The target is a maleylpyruvate isomerase family mycothiol-dependent enzyme from Intrasporangiaceae, possibly one domain of it.

Target sequence: MPDLGLLKRHTELLLGSARELTDTSAPSLCTGWSRGHVLTHIARNADGMAALCRSALEGTGETMYRSDESRDSDIEAGAHRPVTALVDDLATSAAVLDPLLTRLGPEHADLTVERTPGGHRFRVGDLIGLRLREVVYHHVDLATAFTFADVEADLVAAFLNDEYLRLGAEPGHAARAADLLWRARGIRD

Starting nanobody, numbered sequentially along the chain: QVQLQESGGGLVQPGGSLTLSCAASGYTLNSMAYGWFRQAPGKENEGVAAIFVKGDITTYADSVKGRFTISRDNAKDTVYLRMNSLKPEDTAIYYCASLRVDDDTKLLIDYWGQGTQVTVSS

All structures and binding effects described here are predicted by computation, not measured.

The starting nanobody has no reliable pose, so its residues have no assigned partners. What follows from G35->R in CDR1 and I109->L in CDR3? The variant ranks lower and still cannot be placed with confidence, leaving no contacts to explain why. The start remains the baseline.

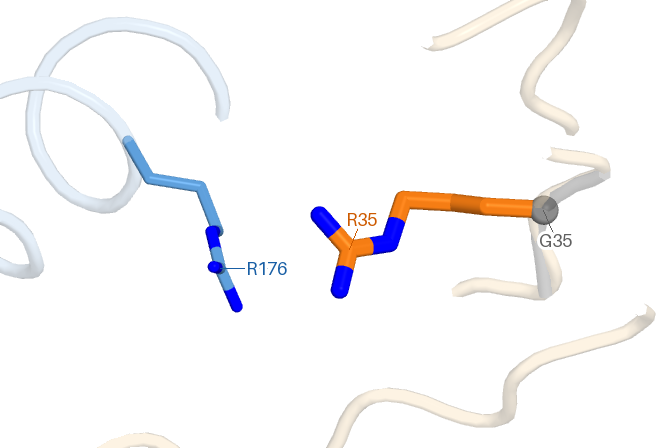
G35->R near target R176, with the old binder laid onto the new pose; close-ups show old side chains in gray, new ones in orange and target residues in blue. Each close-up shows one of several predicted models, with close polar atoms joined by dashes; a bond that most other predictions lack is treated as absent in the text.

From that same start, how does K106->R in CDR3 fare? It is expected to enhance affinity and becomes the baseline. A pose emerges with binder R106 close to target R166, though two positive charges side by side do not account for the gain.

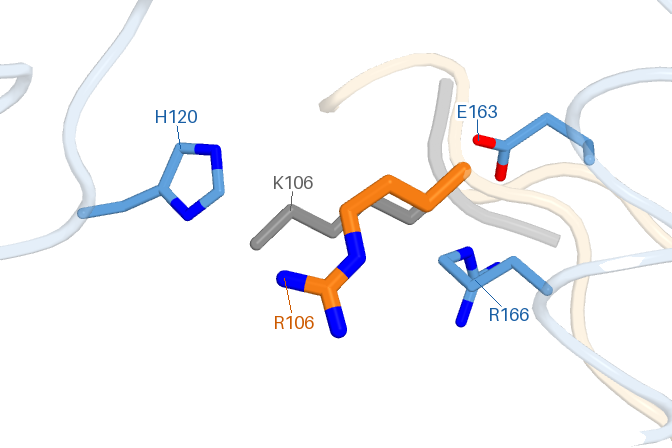
K106->R with target H120, E163 and R166.

Binder N30 in CDR1 grazes target L29, and binder L108 in CDR3 grazes target L167. What do N30->T and L108->D do together? The pair is inferior by the score and is dropped. The pose becomes uncertain, perhaps because aspartate brings a charge beside a leucine, although either mutation could be responsible.

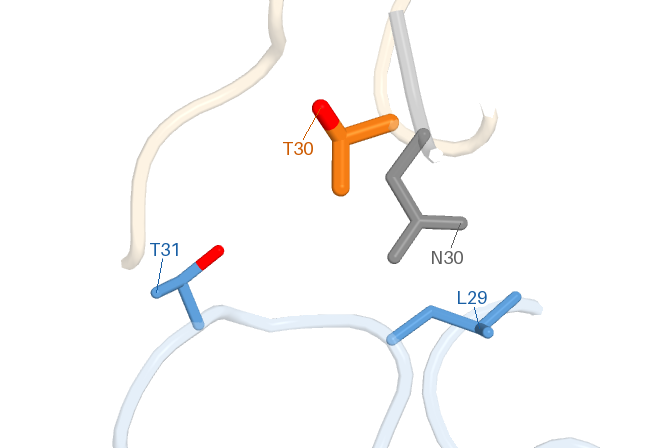
N30->T with target L29 and T31.

In CDR2, F52 rests on target F148, V156 and L160. In CDR3, T105 hydrogen-bonds to target R133 and lies against it, E134, Y137 and H138. How do F52->M and T105->I compare? This variant ranks higher, and both mutations are kept. M52 retains the same partners, I105 trades target R133 for F159, and binder V101 also reaches F159. Better nonpolar packing may be the reason, but this round cannot divide the credit.

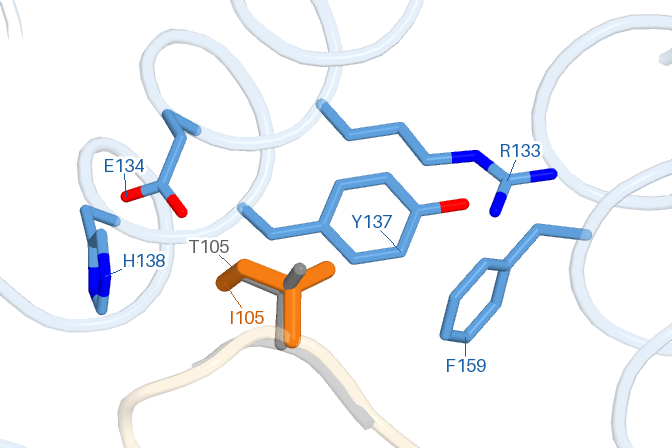
T105->I with target R133, E134, Y137, H138 and F159.

Binder I105 now sits against target E134, Y137, H138 and F159. What is the effect of I105->N? It is expected to reduce affinity sharply, so isoleucine stays. No dependable pose remains. Asparagine's amide probably fits poorly among these rings, losing packing without finding hydrogen bonds to compensate.

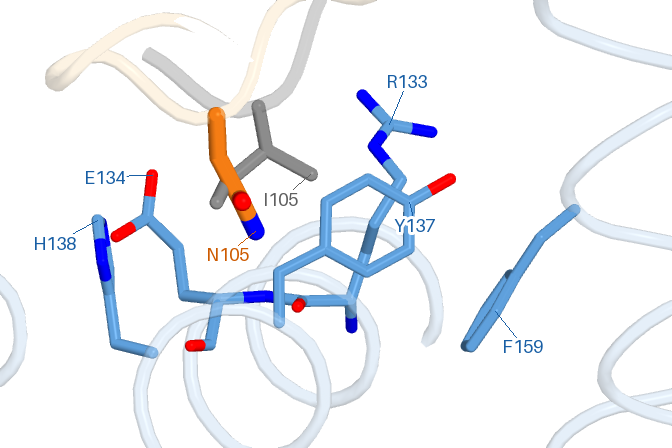
I105->N with target R133, E134, Y137, H138 and F159.

L99 in CDR3 only brushes target Y164 and L167. Where does L99->S land? Far lower in the ranking, with no convincing pose, and it is discarded. Such light contact hardly explains so large a loss; the leucine may also support the shape of its own loop.

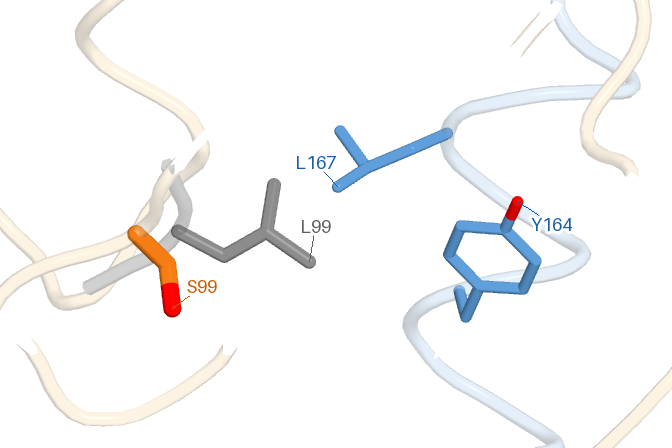
L99->S with target Y164 and L167, the variant laid onto the earlier design's pose.

Also in CDR3, V101 leans on target Y137 and F159, while D104 forms salt bridges with target R71 and R115. What comes of V101->T with D104->V? The result is greatly inferior by the score, and the baseline holds. The binder can no longer be placed reliably. Threonine puts a hydroxyl against aromatic rings and valine removes the charge paired with two arginines, so either could be costly.

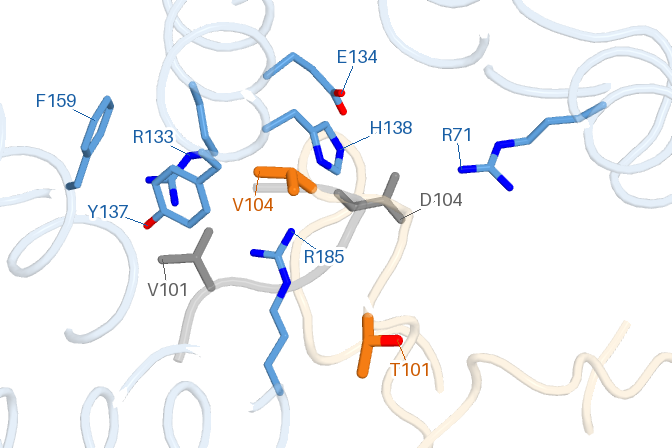
D104->V and V101->T with target R71, R133, E134, Y137, H138, F159 and R185.

A50 in CDR2 touches target L160 and Y164, and binder V101 still meets target Y137 and F159. How do A50->P and V101->I perform? Together they are expected to enhance affinity, and both carry forward. P50 keeps its partners, while the longer I101 adds target F148. Binder M32 gains target L29 and binder L107 gains target F159. Fuller hydrophobic packing plausibly outweighs the hydrogen bonds lost from binder V48 and A49 to target Y164, and from binder T59 to target N161.

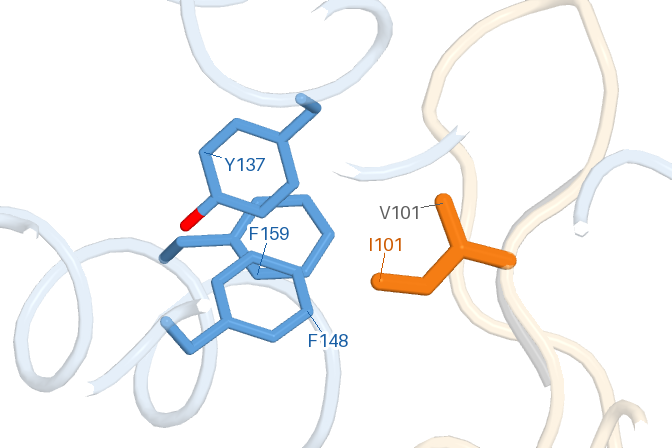
V101->I with target Y137, F148 and F159.

T58 in CDR2 skims target A157, and R100 in CDR3 skims target T31. What happens with T58->S and R100->T? The pair ranks higher and forms the new baseline. The pose shifts, leaving S58 lightly against target L160 and T100 against target A178 and W182. Binder D103 gains a salt bridge to target R185, while binder L108 packs against target A178 and binder I109 pairs with its backbone. The benefit probably comes from this reseating of CDR3.

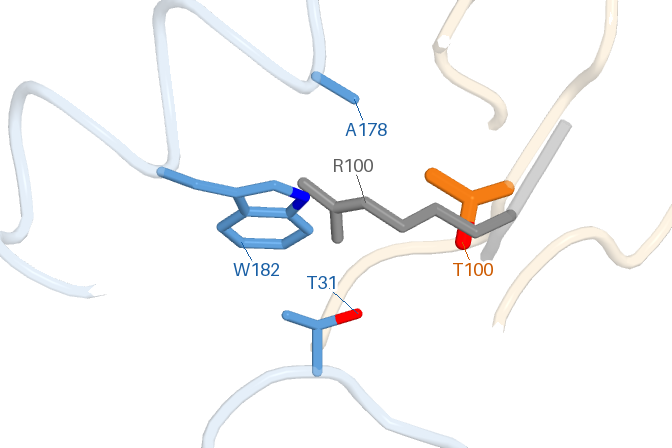
R100->T with target T31, A178 and W182.

G55 in CDR2 has marginal contact with target A149. L107 in CDR3 nestles against target F159, E163, Y164 and L167, with backbone hydrogen bonds to E163 and R166. What about G55->Y plus L107->V? A steep reduction in affinity is expected, and neither is adopted. The pose is no longer trustworthy. Tyrosine may crowd the CDR2 turn, or valine may be too short to fill leucine's place.

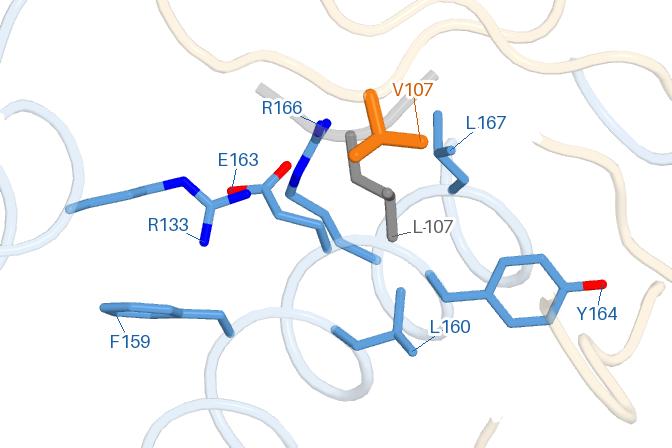
L107->V with target R133, F159, L160, E163, Y164, R166 and L167.

G35 in CDR1 just reaches target Y164, while binder M52 fits among target F148, V156, F159 and L160. How does the score treat G35->F with M52->W? As far inferior, so the baseline is unchanged. No firm pose is found. Both mutations introduce large rings, and overcrowding at either site is a reasonable guess.

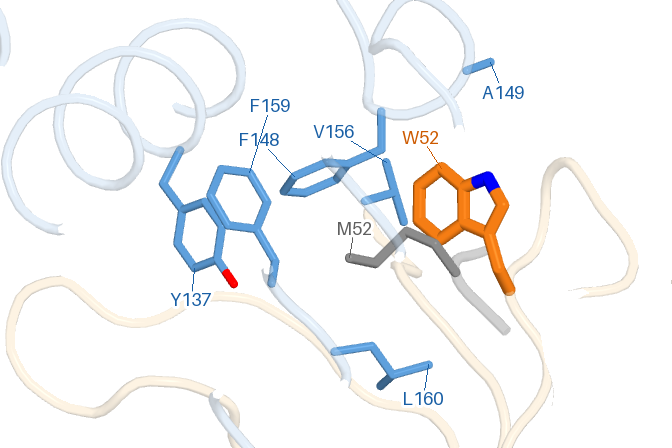
M52->W with target Y137, F148, A149, V156, F159 and L160.

Returning to binder G55, at the edge of target A149, what does G55->L do alone? It ranks much lower, and glycine stays. L55 packs against target F148 and A149, but the pose moves. Binder K54 loses target T147, binder L107 loses target Y164, and binder D103 loses its salt bridge to target R185. Binder D104 also approaches the like-charged target E134. Bulk here seems to buy a local contact by displacing others, which would fit the tyrosine variant too.

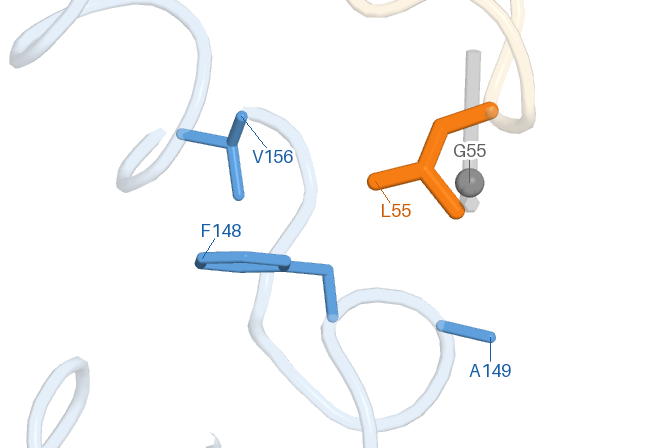
G55->L with target F148, A149 and V156.

Binder I105 contacts target R133, E134, Y137, H138 and F159, and binder L107 still lies along target F159, E163, Y164 and L167. What results from I105->S and L107->W? The ranking is about level, and the baseline is retained. S105 hydrogen-bonds to target E134 and H138 and touches Y137. W107 hydrogen-bonds to target Y137 and packs against it, L160 and E163. The new bonds may offset losses elsewhere: binder I101 leaves target F159, binder D103 loses its backbone bond to target H138, and binder R106 loses a salt bridge to target E163. A small polar residue is thus tolerated at 105, at least alongside W107.

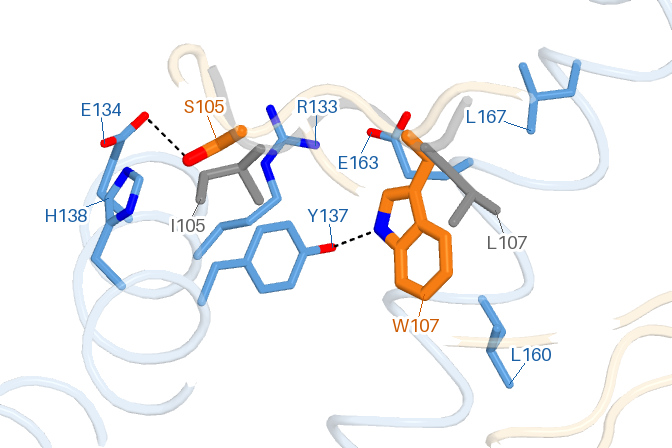
L107->W and I105->S with target R133, E134, Y137, H138, L160, E163 and L167.

With binder M52 among target F148, V156, F159 and L160, what does the reversion M52->F bring? It is expected to reduce affinity greatly, and methionine is kept. The pose becomes unreliable. Phenylalanine occupied this site earlier, so the interface as it now sits probably needs a flexible chain more than a rigid ring.

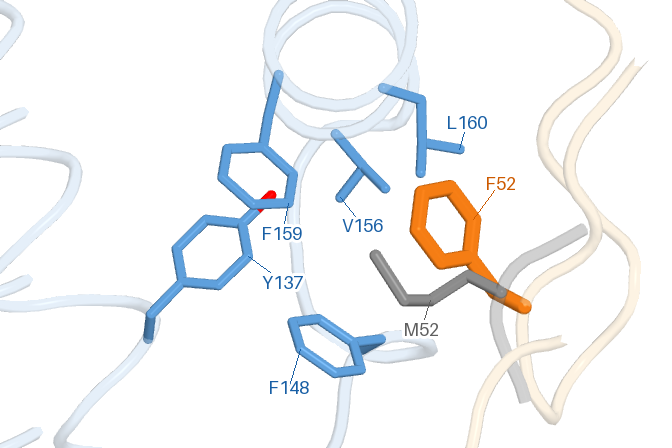
M52->F with target Y137, F148, V156, F159 and L160, the variant laid onto the earlier design's pose.

Binder I105 lies against target R133, E134, Y137, H138 and F159, while D110 in CDR3 touches target A178 and forms a salt bridge with R188. How do I105->V and D110->E turn out? They are roughly equal to the baseline by the score and are not carried forward. V105 keeps the same partners, suggesting that valine is an adequate substitute. E110 makes no lasting contact, and binder D103, L108 and I109 lose their links to target R185 and A178. Binder W112 gains target A177, which may partly compensate.

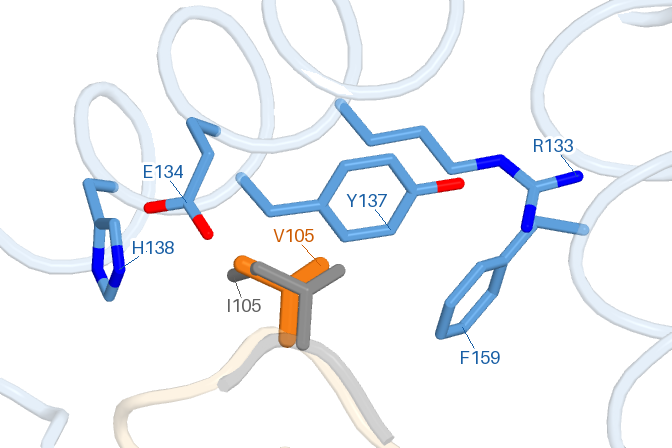
I105->V with target R133, E134, Y137, H138 and F159.

The best design combines A50->P, F52->M, T58->S, R100->T, V101->I, T105->I and K106->R. It ranks far higher than the start and has a confidently predicted interface.

Final sequence: QVQLQESGGGLVQPGGSLTLSCAASGYTLNSMAYGWFRQAPGKENEGVAPIMVKGDISTYADSVKGRFTISRDNAKDTVYLRMNSLKPEDTAIYYCASLTIDDDIRLLIDYWGQGTQVTVSS

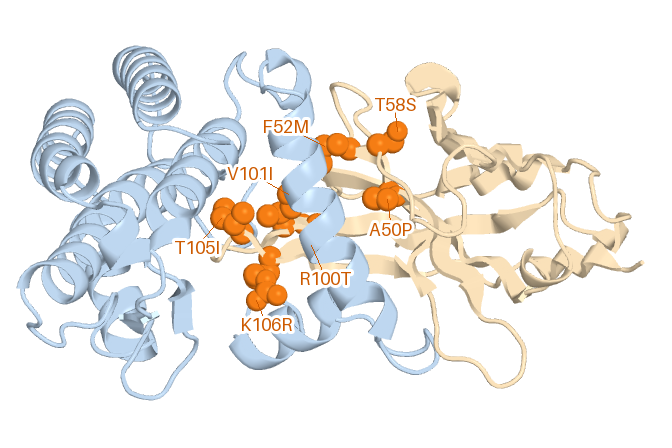
The whole final complex, with the target pale blue, the binder pale orange and side chains that differ from the start as orange spheres.

The predictions favor a binder that covers the target's hydrophobic helical surface at Y137, F148, V156, F159, L160, Y164 and L167 with mostly aliphatic side chains: flexible M52, P50, L99, I101, L107, and isoleucine or valine at 105. Around that core, binder D103 and D104 supply negative charge for target R71, R115 and R185, and binder R106 pairs with target E163. The link from binder D110 to target R188 appears more dispensable. The predictions disfavor rings at binder position 52, bulk at 55, serine at 99 and asparagine at 105. Large residues at 35, valine at 104 or 107, and aspartate at 108 are also suspect, though each appears only alongside another mutation.